Substitutions in a minibinder against an Alicyclobacillaceae flagellar protein

The starting design was a 63-residue minibinder of two helices joined by a long loop, modelled against a flagellar protein from Alicyclobacillaceae. No experimental measurements were used; all structures and binding effects are computational predictions.

Target sequence: MTSLSFANCRICGKLFYRTTRDICLDCRTDEEGKFLRVKKYLHTYPSATIDDVTLGTEVELRLIILWIEQRKLTLEQNPNIVLECERCGADTRTGRLCPECRSELRQQLVQQDERTMMGEQPSLASAKSEISAKYHLSRRRDRR

Starting binder sequence: SPKEIMKRIMKEEIRALKEYLQSKGVDTSFREGVDDPDSDYDPYELESQINVYEDLIEDVKNQ

A model of the two together, with the target as the first chain:
Amino acid sequence: MTSLSFANCRICGKLFYRTTRDICLDCRTDEEGKFLRVKKYLHTYPSATIDDVTLGTEVELRLIILWIEQRKLTLEQNPNIVLECERCGADTRTGRLCPECRSELRQQLVQQDERTMMGEQPSLASAKSEISAKYHLSRRRDRR
Amino acid sequence: SPKEIMKRIMKEEIRALKEYLQSKGVDTSFREGVDDPDSDYDPYELESQINVYEDLIEDVKNQ
């Protein structure tokens, strides 16, 4: 049996009884409705541009981009959906960064990590612990 | 308000992730102005910003 707890919704901030995710039922239901509208629109209008989708569904562009990044939406049947890379400005269909910019940034991270691993092998695990601890501490301070 | 408290928490998450990547030598200048902690972004925009940094870190983990 999974441990259950109260949590604050990441969208609206209200306290709710969390079972699996950090988004309450009301906010989850709202997002699901928007997602279905976008999916149906993309299926109905294969030639739509990103502007057509946002106007036709009344769903915010940033939420649609988030779903593309999360791979909840695929664009194989929608060739005219094109986004702009935030780093270089090139056309992309994968999210906020084009594959080349994503690869370059990843390469920077791997190169530094290799130097650290020559002297400190568990550096990635330590970094994830530090991020988790800082996040937890911030939540405690906000409750004062 | 609960919503404003959650936004503040998410902005701290963004700051921590950015600082981590910078400490590893990653050039995060492309996020200048996009990750502005003083901006009034809604929670979906904040989650999208967090997602960018977390995806870069996860890619390295999959060696």

The binder's first helix lay against target residues Asn8 to Gly13 at one end and target Leu109 at the other. Its loop placed Phe30 against target Arg87, Leu97 and Leu105. Its second helix set Tyr44 against target Ile11 and Leu63, while Glu45, Glu47 and Asp59 formed salt bridges with target Arg62, Arg10 and Arg102, respectively.

Each variant was compared with the parent sequence, the best design up to that point. Residues belong to the binder unless marked as the target's.

1. Phe30Ile/Ser48Gly was favored by the calculation and became the parent sequence. In the loop, the smaller Ile30 kept only target Leu97 of the three residues that phenylalanine had touched. In the second helix, Gly48 gave up serine's hydrogen bond to target Arg96. These lost contacts did not explain the gain, and neither substitution could be credited alone.

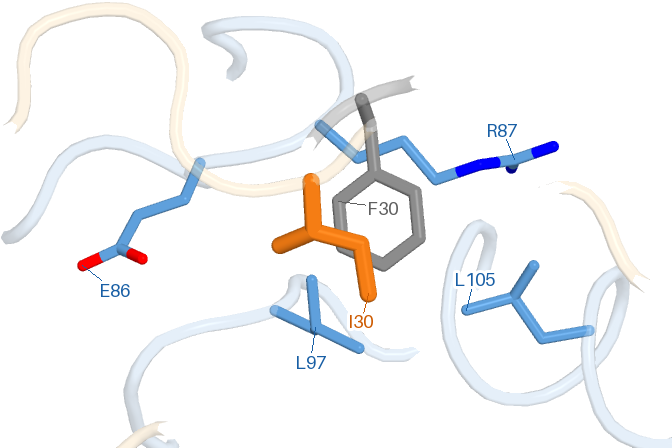
Phe30Ile near target Glu86, Arg87, Leu97 and Leu105, with the old side chain gray, the new one orange and target residues blue. The close-ups each come from a single predicted structure, whose polar contacts are dashed; the text follows the consensus of the predictions, so the two can differ.

2. Tyr44Leu/Val52Arg/Glu58Pro/Gln63Glu was far less likely to bind, by the model, which could not place it reliably. Tyr44 had packed against target Ile11, Glu60, Arg62 and Leu63, a surface that leucine might cover less fully. Arginine at 52 would bring positive charge toward target Arg96, and proline at 58 could disrupt the second helix. Any of these might have contributed.

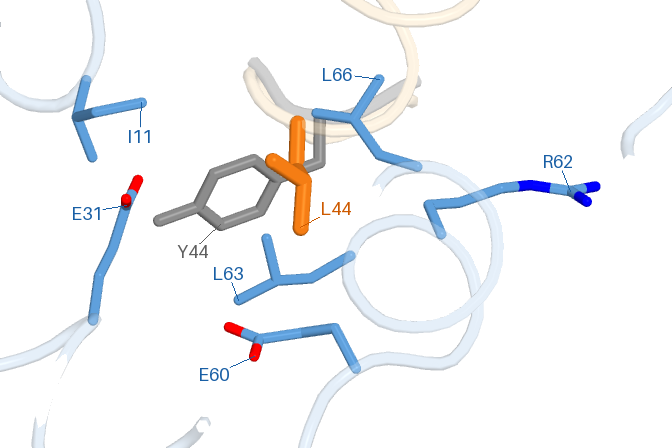
Tyr44Leu laid onto the parent's pose, with target Ile11, Glu60, Arg62 and Leu63.

3. Lys3Glu/Ile30Phe/Ile50Met/Asn51Ser was inferior by the score. Glu3 only grazed target Cys12, against which lysine had packed, while the restored Phe30 regained target Arg87. Positions 50 and 51 made marginal contact before and after. As in the first variant, the broader reach of phenylalanine accompanied the poorer prediction, and the contacts offered no clear cause.

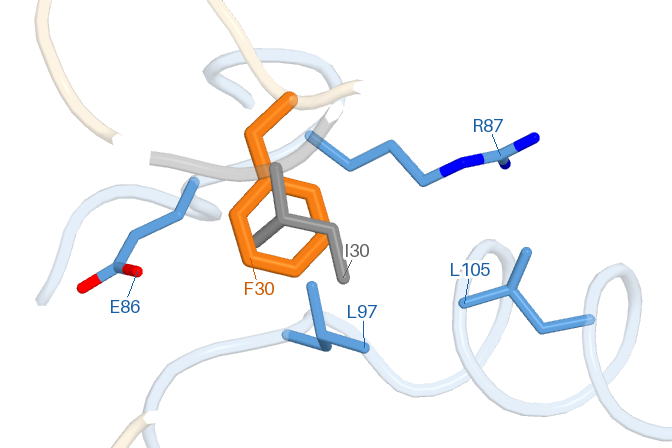
Ile30Phe beside target Glu86, Arg87, Leu97 and Leu105.

4. Asp35Glu/Glu45Asp/Asp59Glu was predicted to be advantageous and was carried forward. Loop position 35 had no persistent target contact in either form, and Asp45 kept the salt bridges to target Arg62 and Arg96. The clearest change came late in the second helix, where Asp59 had only brushed target Arg102 and Arg106 but Glu59 formed salt bridges with both. Glutamate's extra methylene plausibly supplied the reach, although its effect was not isolated.

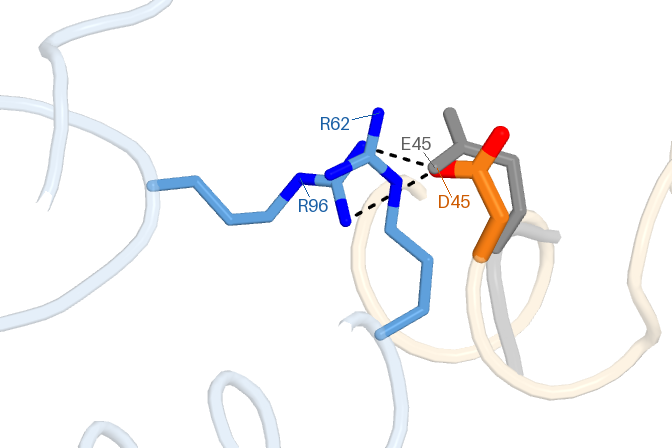
Glu45Asp with target Arg62 and Arg96.

5. Met6Gln/Gly48Ser/Glu59Asp was strongly disfavored by the calculation. The binder shifted, and the shorter Asp59 paired with target Arg106 alone. Ser48 hydrogen-bonded to target Glu69, while Gln6 in the first helix exchanged contact with target Asn8 for Gly13. Losing one salt bridge, or crowding the interface at 48, may have outweighed the new hydrogen bond.

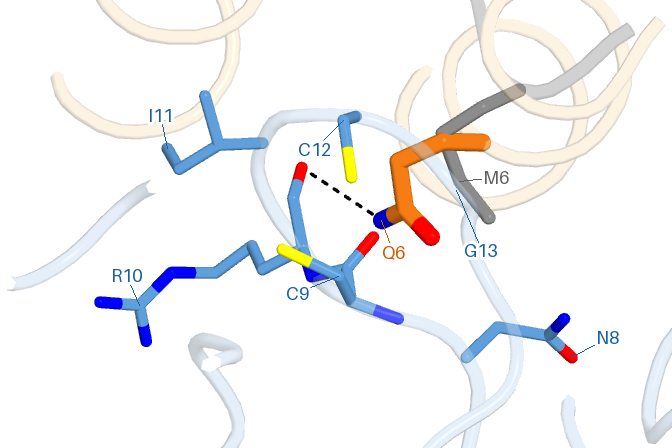
Met6Gln beside target residues Asn8 to Gly13.

6. Glu12Trp/Glu54Gln/Glu59Arg was expected to be a much weaker binder, and no dependable pose emerged. Glu12 had rested against target Tyr135, and Glu54 had scarcely reached the target. The likeliest liability was Arg59, which put a positive side chain where glutamate had bridged target Arg102 and Arg106.

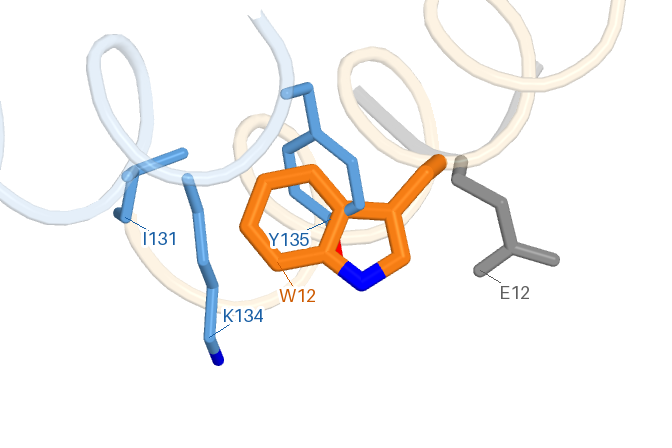
Glu12Trp laid onto the parent's pose, with target Ile131, Lys134 and Tyr135.

7. Glu12Lys/Leu21Met/Arg31Lys/Glu59His was predicted to be severely damaging. Its placement was too uncertain to assign contacts. In the parent sequence, Leu21 had touched target Leu109, and Arg31 had paired with target Glu84 and lain along target residues Glu86 to Gly89. Histidine could not supply the negative charge of Glu59, a plausible cause among the four changes.

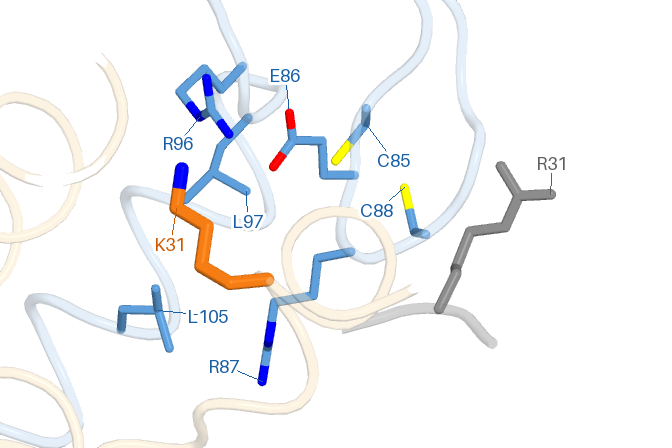
Arg31Lys laid onto the parent's pose, with target Glu86, Arg87, Cys88 and Arg96.

8. Lys3Glu/Met6Gln/Arg31Leu/Gln49Arg was superior by the score and became the parent sequence. Glu3 kept a backbone hydrogen bond to target Cys12, and Gln6 packed against target Cys9, Arg10 and Gly13. Leu31 lost all of arginine's steady contacts, but neighboring Ile30 gained target Glu86 and Arg87. Arg49, in the second helix, formed a salt bridge with target Glu86 despite lying near target Arg62 and Arg96. Lys3Glu and Met6Gln had each appeared in a disfavored variant, showing that a combined result need not describe each member.

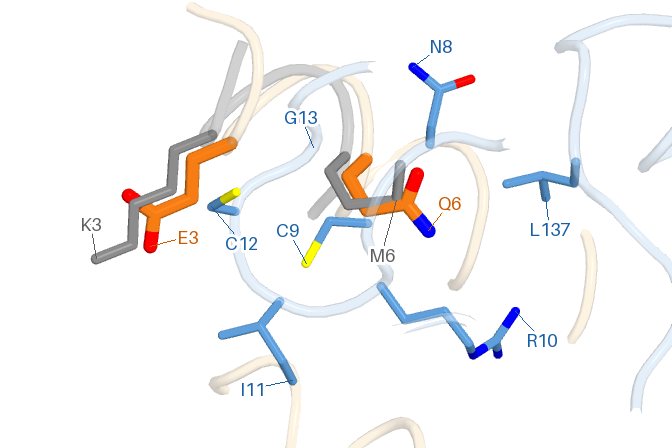
Met6Gln and Lys3Glu with target residues Asn8 to Gly13.

9. Glu3Lys/Asp45Arg/Glu54Lys/Ile57Val was less likely to bind, by the model. Arg45 replaced two salt bridges with a positive charge beside target Arg62, which probably accounted for some of the decline. Lys3 also lost the backbone hydrogen bond to target Cys12. Val57 retained contact with target Leu109, and Lys54 newly touched target Ile131.

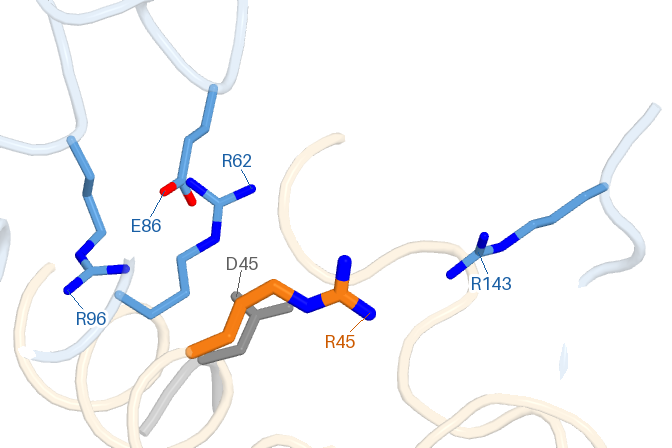
Asp45Arg with target Arg62, Glu86, Arg96 and Arg143.

10. The calculation heavily disfavored Leu17Tyr/Tyr44Met/Gly48Leu/Val52Trp and found no reliable placement. Leu17 had made no steady target contact, but the other three positions lay along the binding face of the second helix. Methionine removed the broad ring at 44, while leucine and tryptophan added bulk near target Leu66 and Arg96. The helix may no longer have fitted against this surface.

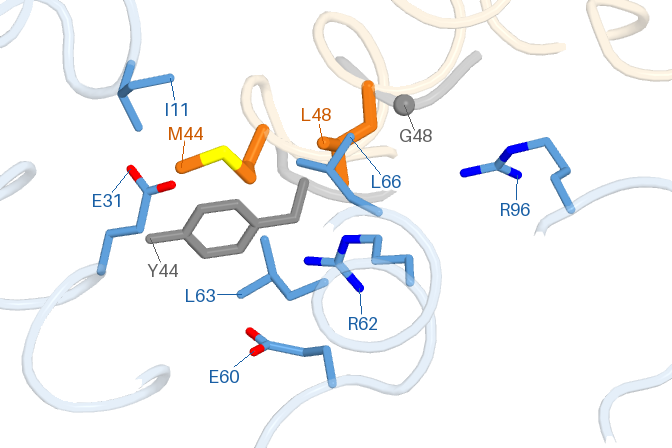
Tyr44Met and Gly48Leu with target Ile11, Arg62, Leu63, Leu66 and Arg96.

11. Asp45Glu/Gly48Ser/Asn51Asp was far inferior by the score. Glu45 preserved both salt bridges, Ser48 hydrogen-bonded to target Arg96, and Asp51 gained salt bridges with target Arg140 and Arg143. Although Glu47 lost packing against target Arg10, the contacts did not account for so large a decline. Serine at 48 had again accompanied a poor prediction despite making a hydrogen bond.

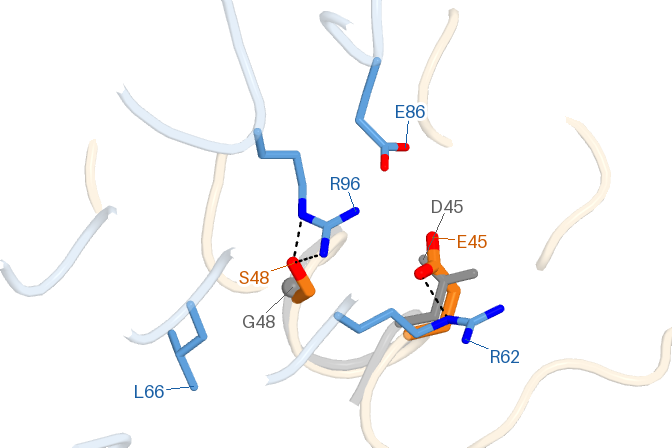
Asp45Glu and Gly48Ser with target Arg62, Leu66, Glu86 and Arg96.

12. Val26Leu/Glu59Lys was expected to be a far weaker binder. In the loop, Leu26 packed against target Gln108 and Leu109 as valine had. Lys59 lost both salt bridges and only grazed target Arg106, while Tyr53 lost contact with target Leu105. Because the loop substitution preserved its contacts, charge reversal at 59 was the more probable cause.

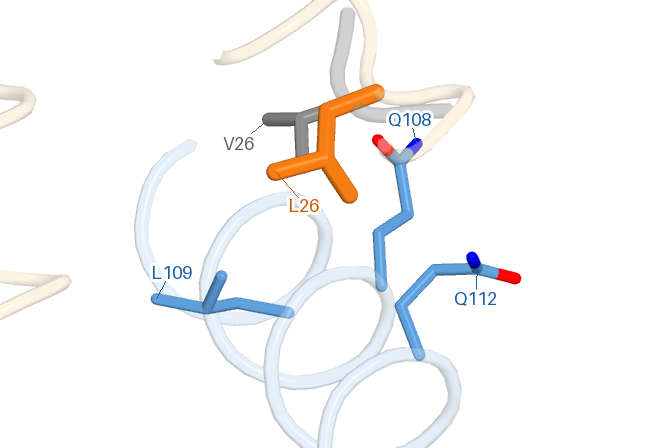
Val26Leu beside target Gln108, Leu109 and Gln112.

13. Asp45Tyr/Glu47Gln was predicted to be highly damaging. Removing these two charges from the second helix eliminated salt bridges to target Arg62 and Arg96 at position 45, and to target Arg10 at position 47. Neither replacement made substantial contact. The binder moved, also losing its backbone hydrogen bond to target Cys12, which suggested that one or both acids helped position it.

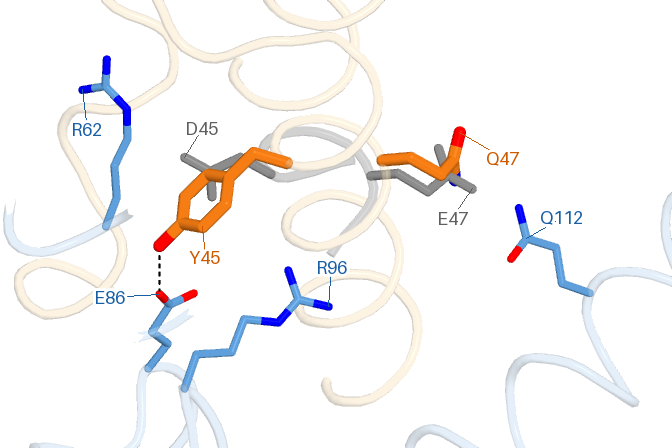
Asp45Tyr and Glu47Gln, with the parent laid onto the new pose, alongside target Arg62, Glu86 and Arg96.

14. Pro2Asp/Pro43Ile/Asn51Met/Glu54Lys was predicted to be tolerated, with little net change, and the parent sequence was retained. Asp2 kept contact with target Gly13 and added target Lys14, while Ile43 packed against target Ile11 as proline had. Met51 and Lys54 made no persistent contact. The pose shifted, but these positions appeared to allow some variety.

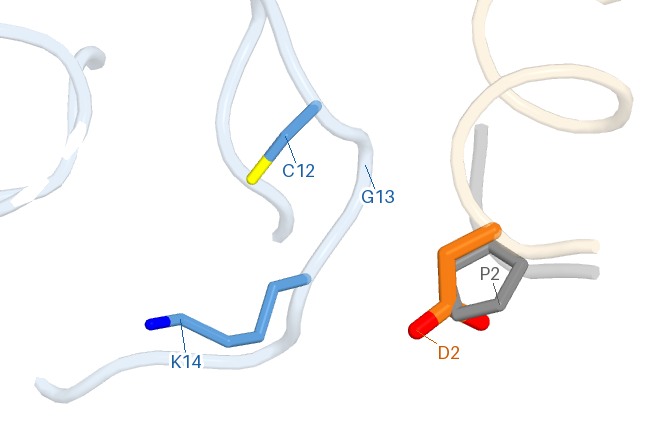
Pro2Asp beside target Cys12, Gly13 and Lys14.

15. Glu12Lys/Glu47Leu/Arg49Lys was about as likely to bind as the parent sequence, by the model, and was not carried forward. Leu47 still packed against target Arg10 but formed no salt bridge. Lys49 touched target Arg96 and no longer paired with target Glu86, while Lys12 brushed target Ile131. Neither lost bridge appeared essential, although new contacts, including a salt bridge from Glu13 to target Lys134, may have compensated.

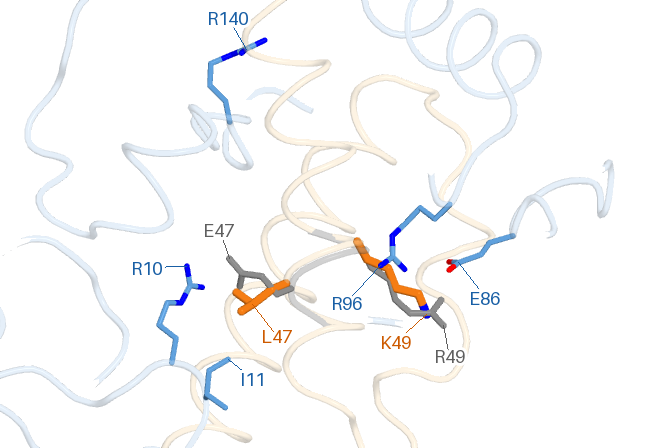
Arg49Lys and Glu47Leu with target Arg10, Ile11, Glu86 and Arg96.

16. Ile9Leu/Glu47Asp/Gly48Ile was strongly disfavored by the calculation. Position 9 remained without steady contact, and Asp47 kept the salt bridge to target Arg10 but not the packing. Ile48 pressed against target Arg62, Leu66 and Arg96, while the binder shifted and Ile30 lost target Glu86 and Arg87. The branched side chain at 48 may have acted as a wedge, gaining local contacts at the expense of the overall fit.

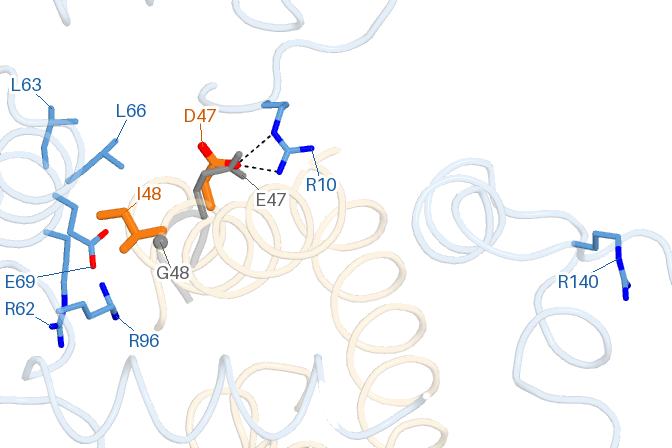
Gly48Ile and Glu47Asp with target Arg10, Arg62, Leu66 and Arg96.

17. By the model, Glu47Gly/Glu59Trp was much less likely to bind and had no well-defined pose. The substitutions removed the acids that had paired with target Arg10, Arg102 and Arg106. Since a variant with uncharged Leu47 had been tolerated, position 59 was the stronger suspect, although glycine would also sacrifice packing and could destabilize the helix.

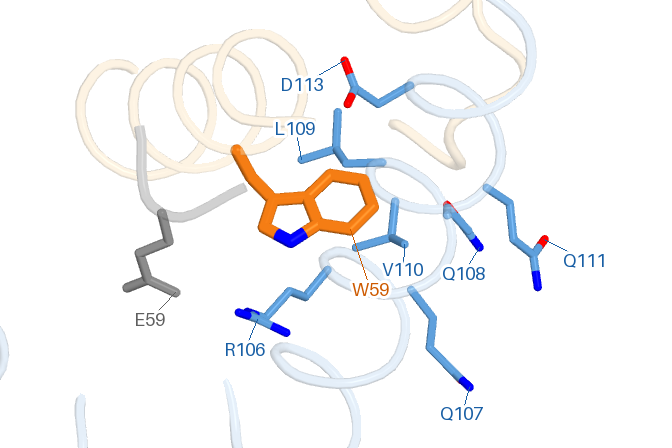
Glu59Trp laid onto the parent's pose, with target residues Arg106 to Gln111 and Asp113.

18. Glu12Arg/Asp45Phe/Gln63Glu was expected to be a much weaker binder. Phe45 packed against target Arg62 but could not form aspartate's two salt bridges. Ile30 lost target Glu86 and Leu97, and Tyr44 lost target Arg62. Arg12 made no steady contact, and a new salt bridge from terminal Glu63 to target Arg106 evidently did not offset the losses.

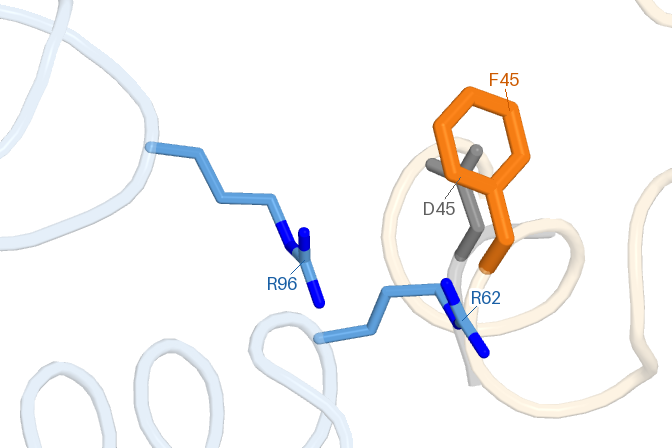
Asp45Phe with target Arg62 and Arg96.

Variant 8 was the best design overall. It combined Lys3Glu/Met6Gln/Phe30Ile/Arg31Leu/Asp35Glu/Glu45Asp/Ser48Gly/Gln49Arg/Asp59Glu, had a confidently modelled interface and was predicted to be far superior to the starting design.

Final binder sequence: SPEEIQKRIMKEEIRALKEYLQSKGVDTSILEGVEDPDSDYDPYDLEGRINVYEDLIEEVKNQ

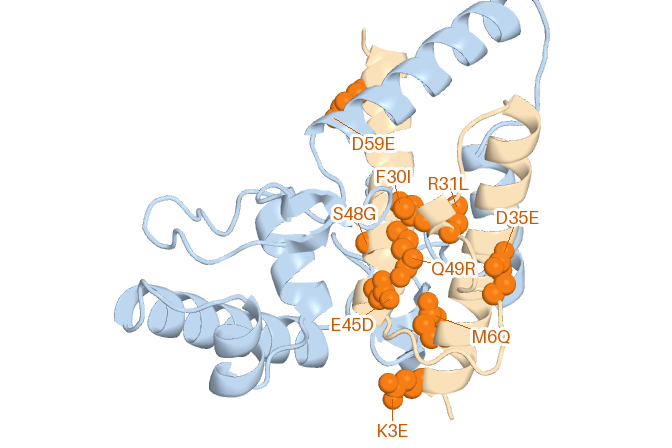
The final complex, with the target pale blue, the binder pale orange and side chains that differ from the start shown as orange spheres.

The predictions favored a binder that met this target's arginines with well-placed acids on the second helix: glutamate at 59 for target Arg102 and Arg106, and aspartate at 45 for target Arg62 and Arg96. Between these acids, they favored glycine at 48, probably because it let the helix sit close. Every variant that replaced one of these three residues was disfavored, although each carried other substitutions too.

Packing in the favored design came from Tyr44 against target Ile11 and Leu63, Ile30 against target Leu97, and the hydrophobic Val26, Tyr53, Leu56, Ile57 and Val60 along the target helix bearing Leu105 and Leu109. The first helix contacted target Cys9 to Gly13. Position 47 accepted glutamate or leucine, both of which packed against target Arg10, and 49 accepted arginine or lysine. The predictions argued against positive or aromatic residues at 45 and 59, any added side chain at 48 and, more tentatively, loss of the ring at 44 or extra bulk at 52. Added contacts alone did not reliably signal a better predicted binder.